The surface this binder covers is a mostly helical face of a U-box domain-containing protein from flowering plants (Mesangiospermae), where leucines and a tryptophan lie among polar and charged side chains. The binder is a nanobody, with three variable loops (CDR1 to CDR3) on a conserved framework. Every structure and outcome here is computed, and none rests on a binding measurement.

Target: MVDEALAILAILASHHEGRAAIGQADTIPVLLEVIRTGSPRNRENAAAILWSLCTSNLEQLKIAKDFGAEEALKDLSETGTDRAKRKAGSILELLQQLEVKEDAVSLSSL

Starting nanobody: EVQLVESGGGLVQPGGSLRLSCVGSGRFDRIFFTGWYRQAPGQEPEFLARIFVDGTTKYADSVKGRFTISRDLAKSTVYLQMDYLKPEDTAVYYCNALDVETEKRAWGQGTQVTVSS

Computed backbone of the complex, before any changes:
Amino acid sequence: MVDEALAILAILASHHEGRAAIGQADTIPVLLEVIRTGSPRNRENAAAILWSLCTSNLEQLKIAKDFGAEEALKDLSETGTDRAKRKAGSILELLQQLEVKEDAVSLSSL
Amino acid sequence: EVQLVESGGGLVQPGGSLRLSCVGSGRFDRIFFTGWYRQAPGQEPEFLARIFVDGTTKYADSVKGRFTISRDLAKSTVYLQMDYLKPEDTAVYYCNALDVETEKRAWGQGTQVTVSS
């Protein structure tokens, strides 16, 4: 059941109209619960969906923060599949951008 | 991927103003935010300002009230208006943007700003 719901959400998140519909349904808390407690594949897929929603709408990123995304994604970045870890890191960077404080940016390769 | 070019740097007197431009190319519609940073010799890079895809802005406390970030979407350009410049503002100024497709920041080459009498 969770696997089927994630597959549907992933399809919707790949389209502009689908992303709007997902946002209206308040899917962020559901995705975060899957990130917290799901199978390794489900956690990875939920993080990918979360990335798509958060990068298309800043308000979704703020909602994710309010529902504890930082803690859930920190855990995922340590315990998930390699792809889940990378996605968790990317979303955690987005969350840091909501604050004025910036870290971990290198200019040395310029 | 997106490429960025800064311009507008130069020599300016204390108390003066300067407007930097960051012109994007490539898939600029894939940008979640654009930000400005500066780095003086021997210093760590310092965050200055950021503008998100929805127009929301954030500023470092050190420049709030003196610097203004803005954008012209038709020109794929983000600006940094810098007022009441001080010698301490002397640095190389960089813009960056988060490319949603690559999930990585793209950086410009930098533009020198020198505030000196």

Numbering runs sequentially along each chain, without an antibody scheme. Each step makes substitutions in the binder and is compared with the working design, the best so far. The residues a binder side chain touches are always the target's.

Step 1 makes F52H and V100T. The binder's Phe52 (CDR2) lies against Leu58 and Gln97, and its Val100 (CDR3) against Trp51 and Thr55. Is the pair beneficial, detrimental or neutral?

Prediction: Strongly detrimental. No reliable binding arrangement emerges. Both replacements are more polar, which probably suits these greasy contacts poorly.

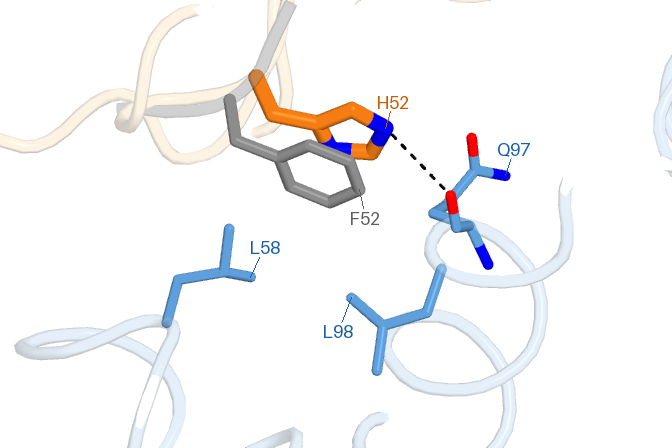
F52H beside target Leu58 and Gln97, with the old side chain gray, the new one orange and target residues blue. Each close-up shows one of several predicted models, with close polar atoms joined by dashes; a bond that most other predictions lack is treated as absent in the text.

Step 2 combines D54N and R105E. The binder's Asp54 (CDR2) touches Leu58, while Arg105 (CDR3) forms a salt bridge with Glu93 and touches Val105. Is binding gained or reduced?

Prediction: Greatly reduced. The model cannot place the binder with confidence. Putting a negative charge beside target Glu93 is one possible cause.

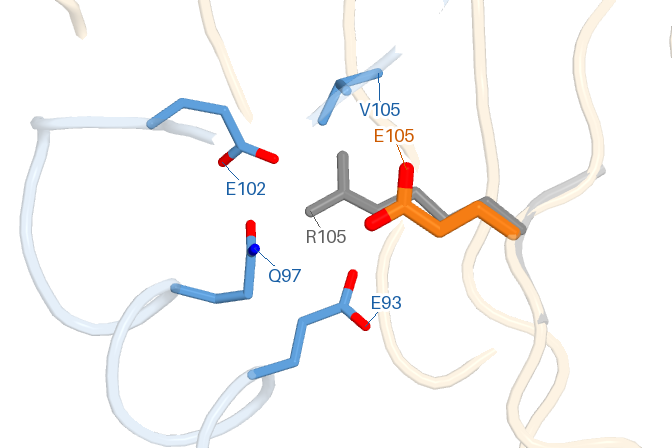
R105E, overlaid on the earlier pose, near target Glu93 and Val105.

Step 3 pairs R105E with T56I, at a CDR2 threonine that rests on Leu58. Would this hurt the binder's grip?

Prediction: No, it should hold about steady, and the working design stays. The binder shifts: Ile56 still meets Leu58, and Glu105 hydrogen-bonds to Gln97. The salt bridge thus seems dispensable, so charge reversal alone may not explain step 2.

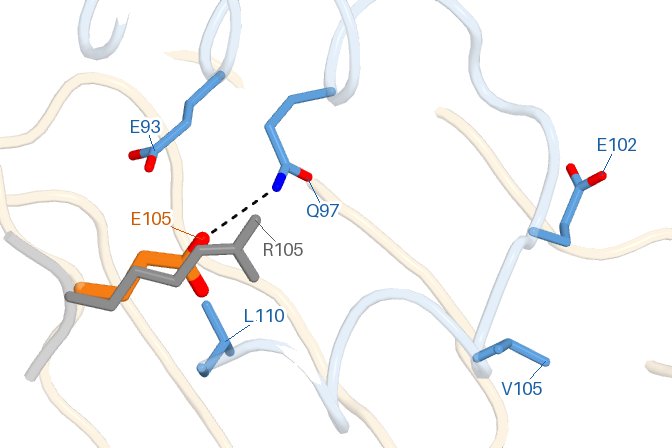
R105E near target Glu93 and Gln97.

Step 4 makes F33V, where the CDR1 ring leans on Gln97, and V100D, at the contact with Trp51 and Thr55. Good or bad for binding?

Prediction: Bad. The binder's placement becomes uncertain. Shrinking the ring or pressing a charge against tryptophan could each be costly.

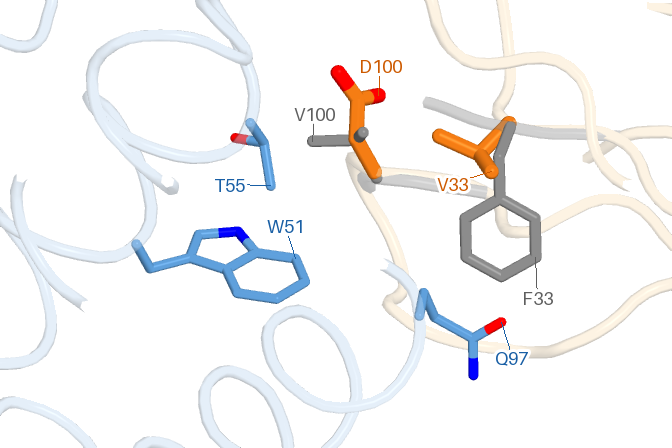
V100D and F33V, overlaid on the earlier pose, with target Trp51, Thr55 and Gln97.

Step 5 introduces F33Y, F52Y and E103Y. The two phenylalanines flank Gln97, and the binder's Glu103 (CDR3) touches Trp51, pairs with Lys87 and hydrogen-bonds to Ser90. Which label fits: beneficial, detrimental or neutral?

Prediction: Detrimental. No dependable complex forms in the model. Tyrosine cannot reproduce the salt bridge, a plausible but unisolated cause.

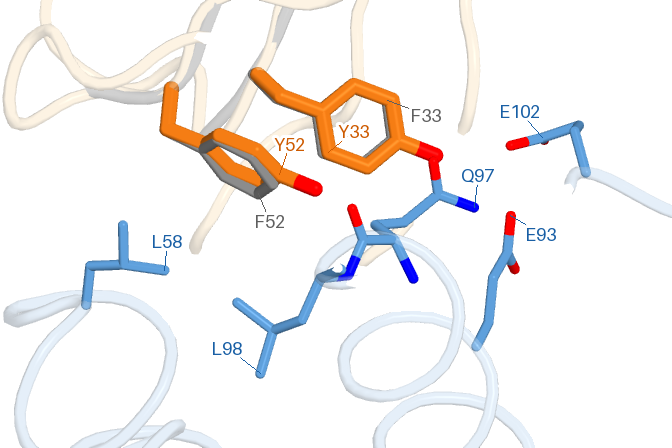
F52Y and F33Y, overlaid on the earlier pose, with target Leu58 and Gln97.

Step 6 makes D29F in CDR1 and V53N in CDR2, where neither original residue has a steady target contact. Does binding rise or fall?

Prediction: It rises, and both substitutions enter the working design. Asn53 hydrogen-bonds to the backbone of Thr55, while Phe29 finds no steady partner. The new bond is the likelier explanation, though the two are not tested apart.

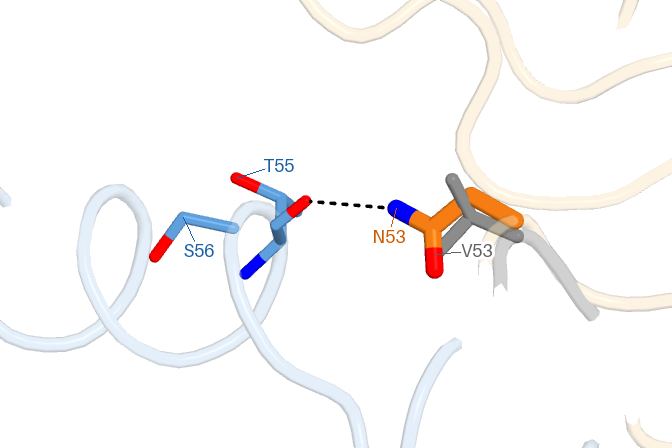
V53N beside target Thr55 and Ser56.

Step 7 makes R50N and Y59T in CDR2. The binder's Arg50 hydrogen-bonds to the side chain and backbone of Gln97 and pairs with Glu102; Tyr59 grazes target Val100. Would the grip suffer?

Prediction: Yes, severely. Asn50 keeps a hydrogen bond to Gln97 but loses the backbone bond and salt bridge, and Thr59 has no steady contact. Either substitution could be responsible.

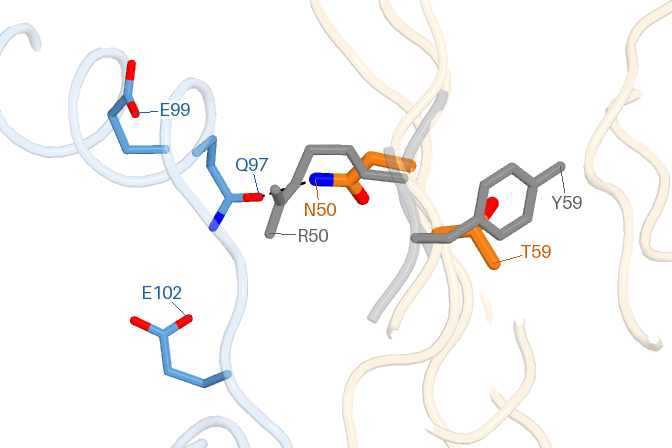
R50N and Y59T with target Gln97 and Glu102.

Step 8 combines R30L and F33Y in CDR1, where Arg30 brushes Thr55 and Ser56 and Phe33 meets Gln97. Is this good or bad for binding?

Prediction: Bad. Leu30 makes no lasting contact, Tyr33 still meets Gln97, and Phe52 gains target Leu98. These small differences do not explain the decline.

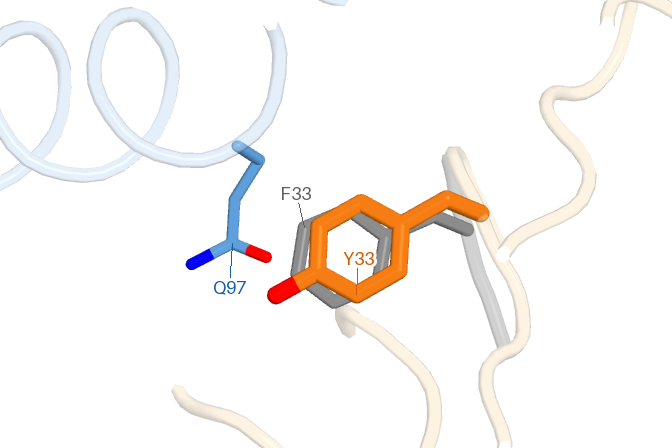
F33Y beside target Gln97.

Step 9 makes K58N, L98M and R105Q. The binder's Lys58 (CDR2) skims target Leu98 and Val100, its Leu98 (CDR3) sits on Leu94, and Arg105 pairs with Glu93. Beneficial, detrimental or neutral?

Prediction: Beneficial, and all three are carried forward. Met98 reaches Glu93 as well as Leu94, Gln105 hydrogen-bonds to Glu93, and Asn58 grazes Gln97. Elsewhere, Asn53 adds a bond to the Ser56 backbone. Flexible methionine may fit this helix better, but the credit cannot be divided.

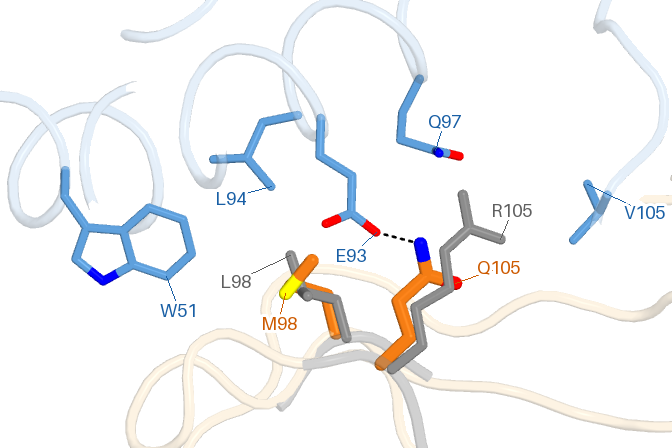
R105Q and L98M with target Glu93 and Leu94.

Step 10 makes R30Q, R50Y and F52W. The binder's Arg30 lies near the like-charged target Arg19, Arg50 engages Gln97 and Glu102, and Phe52 covers Leu58. Is binding gained or lost?

Prediction: Much is lost. Gln30 has no steady partner, Tyr50 retains only part of the bonding to Gln97, and Trp52 adds target Leu98. The framework's Trp107 loses target Leu107, so the bulkier rings may disturb the wider fit.

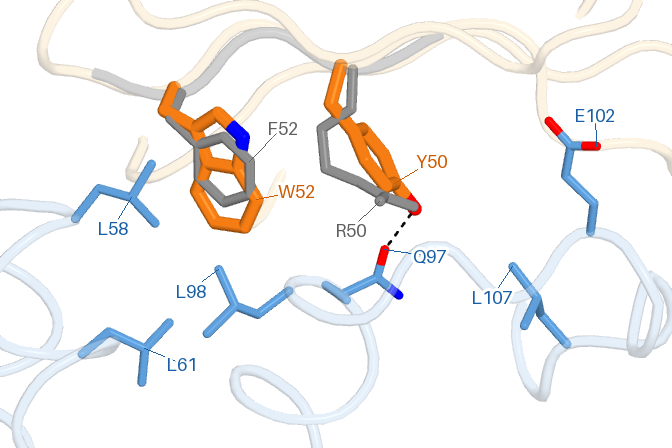
R50Y and F52W with target Leu58, Gln97 and Leu98.

Step 11 pairs R50N with F52Y, again replacing the arginine that holds Gln97 and Glu102 and the ring on Leu58. Would this weaken the grip?

Prediction: No, it would improve it, and both substitutions join the working design. Asn50 only brushes Gln97 and target Val100, Tyr52 stays on Leu58, and Asn53 loses its Ser56 bond. The framework's Phe47 gains target Val100 and Lys101, perhaps given room by the shorter residue 50. Both substitutions appeared in poorer variants earlier, so their value probably depends on their companions.

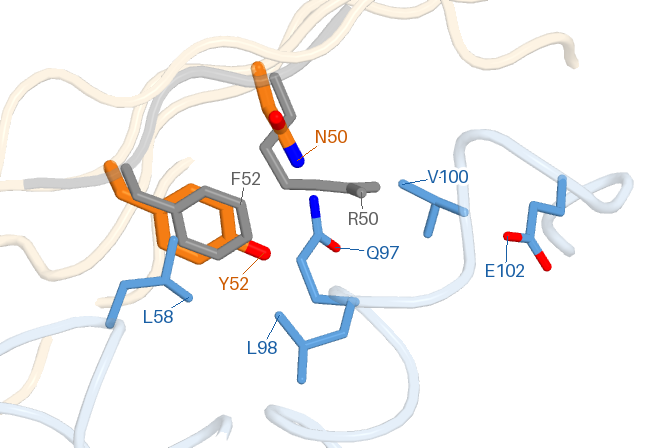
R50N and F52Y with target Leu58, Gln97 and Val100.

Step 12 makes F32V and N53Y. The binder's Phe32 (CDR1) nestles among Cys54, Thr55, Leu58, Leu61 and Leu94, and Asn53 bonds to the Thr55 backbone. Good for binding, or bad?

Prediction: Very bad. The docking becomes unreliable. Valine probably underfills the hydrophobic hollow, and tyrosine is unlikely to reproduce asparagine's bond.

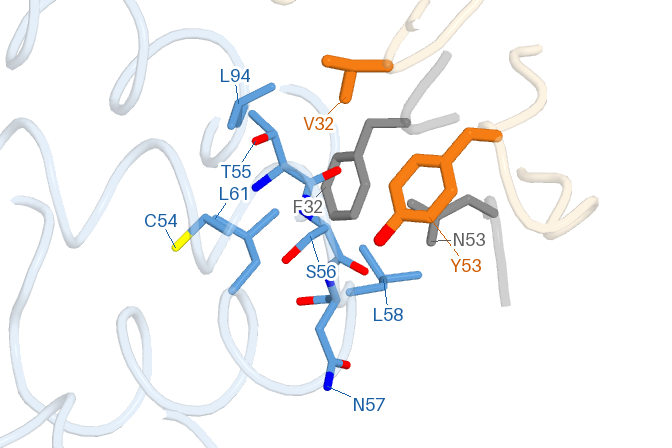
F32V and N53Y with target Thr55, Leu58 and Leu94.

Step 13 combines N53H, T56W and M98V. The binder's Asn53 holds Thr55, Thr56 touches Leu58, and Met98 now spans Trp51, Glu93 and Leu94. Is the set beneficial, detrimental or neutral?

Prediction: Highly detrimental. The model finds no convincing fit. Valine lacks methionine's reach, and the larger CDR2 residues may crowd the target.

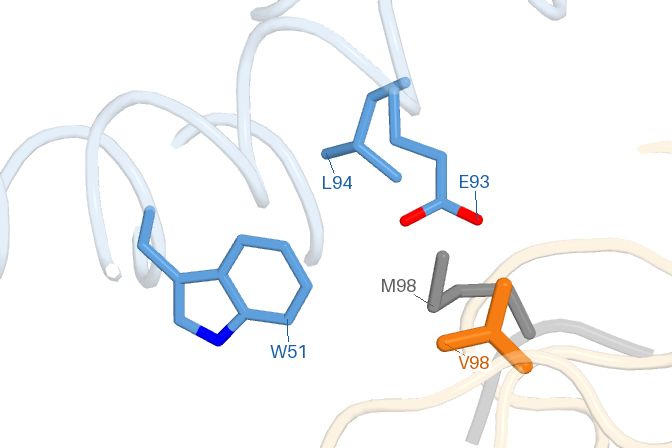
M98V, overlaid on the earlier pose, with target Trp51, Glu93 and Leu94.

Step 14 makes F33S, N53Q and E103S, at the binder's contacts with Gln97, with Thr55, and with Trp51, Lys87 and Ser90, respectively. Is binding gained or reduced?

Prediction: Sharply reduced. The binder has no well-defined position. The serines give up a ring and a charge, and glutamine may be too long for the backbone bond.

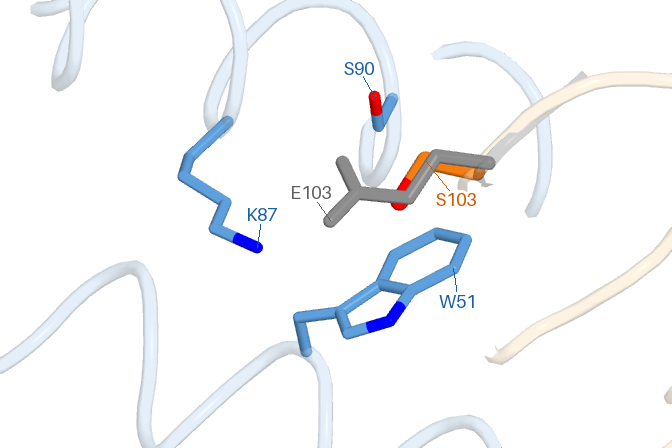
E103S, overlaid on the earlier pose, with target Trp51, Lys87 and Ser90.

Step 15 makes F32L, N58G and V100T. The binder's Phe32 fills the hollow by Leu58, Asn58 now touches Lys101, and Val100 meets Trp51 and Thr55. Would these hurt the grip?

Prediction: Yes, badly. No trustworthy arrangement results. Leucine may be too small for the hollow, though V100T also featured in the decline at step 1.

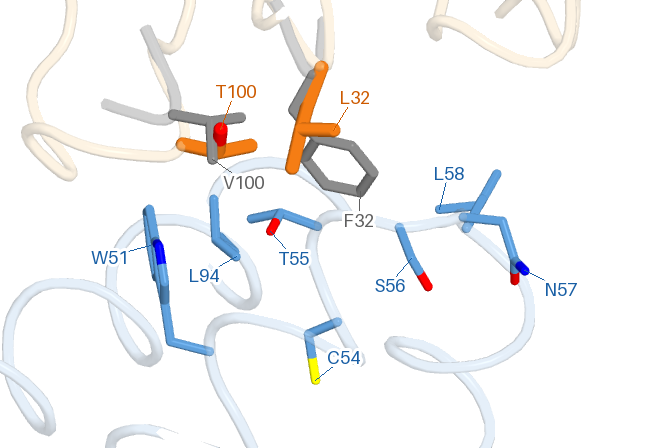
F32L and V100T, overlaid on the earlier pose, with target Trp51, Thr55 and Leu58.

Step 16 pairs F33N, at the ring on Gln97, with E103L, at the glutamate holding Lys87 and Ser90. Good or bad?

Prediction: Very bad. The modelled complex is doubtful. Leucine offers neither a salt bridge nor a side-chain hydrogen bond, and losing the ring may add to the cost.

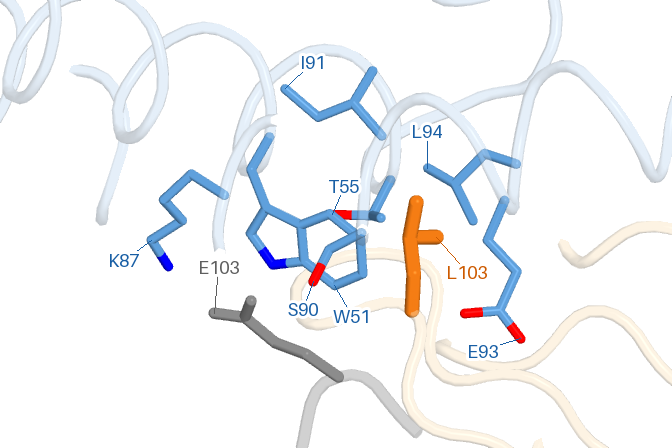
E103L, overlaid on the earlier pose, with target Lys87 and Ser90.

Step 17 makes F33P and Y59H, where the binder's Phe33 meets Gln97 and Tyr59 just reaches Lys101. Would you label this beneficial, detrimental or neutral?

Prediction: Strongly detrimental. The binder cannot be placed reliably. Proline removes the aromatic contact and may distort the backbone next to Phe32.

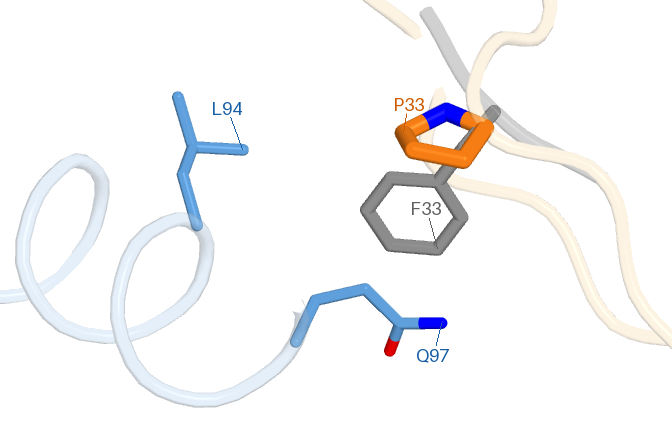
F33P, overlaid on the earlier pose, with target Leu94 and Gln97.

Step 18 combines F32W, F33Y and D54N. The binder's Phe32 occupies the hollow, Phe33 leans on Gln97, and Asp54 skims Leu58. Does binding increase or decrease?

Prediction: It decreases greatly, with no clear binding arrangement. Tryptophan may overfill the hollow, but the other two substitutions also appear only in poorer variants.

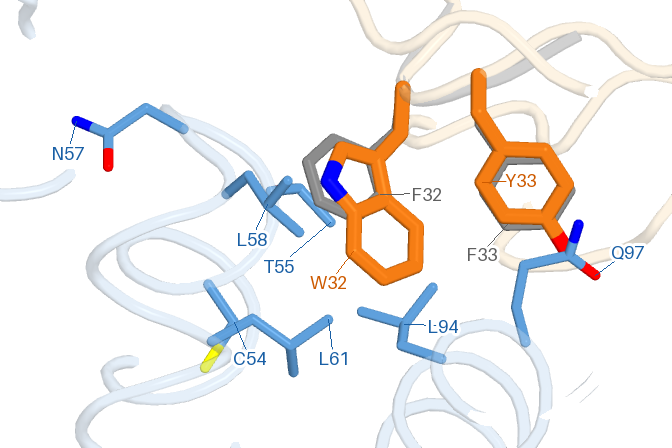
F32W and F33Y, overlaid on the earlier pose, with target Leu58, Leu94 and Gln97.

The best design overall comes from step 11 and carries D29F, R50N, F52Y, V53N, K58N, L98M and R105Q. It is predicted to bind far better than the start, with a confidently modelled interface.

Final nanobody: EVQLVESGGGLVQPGGSLRLSCVGSGRFFRIFFTGWYRQAPGQEPEFLANIYNDGTTNYADSVKGRFTISRDLAKSTVYLQMDYLKPEDTAVYYCNAMDVETEKQAWGQGTQVTVSS

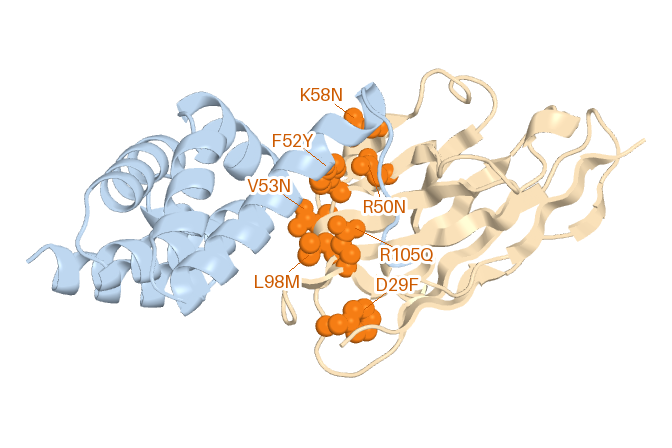
The final complex, with the target pale blue, the binder pale orange and side chains that differ from the start as orange spheres.

The predictions favor a hydrophobic center: the binder's Phe32 in the hollow around Leu58, Leu61 and Leu94, Phe33 on Gln97, Tyr52 on Leu58, and Met98 and Val100 against Trp51. Around it they favor well-placed polar groups, with Asn53 reaching the Thr55 backbone, Glu103 holding Lys87 and Ser90, and Gln105 meeting Glu93. The framework contributes too: Tyr37 bonds to Gln97, Phe47 covers target Val100 and Lys101, and Trp107 covers target Leu107 and Leu110.

They disfavor resizing the binder's Phe32, replacing Phe33 or Tyr59, making Val100 polar, removing the charge at 103 or enlarging Asn53. The starting arginines at 50 and 105 appear replaceable in the right company. Because every step changes several residues, each of these preferences remains an inference.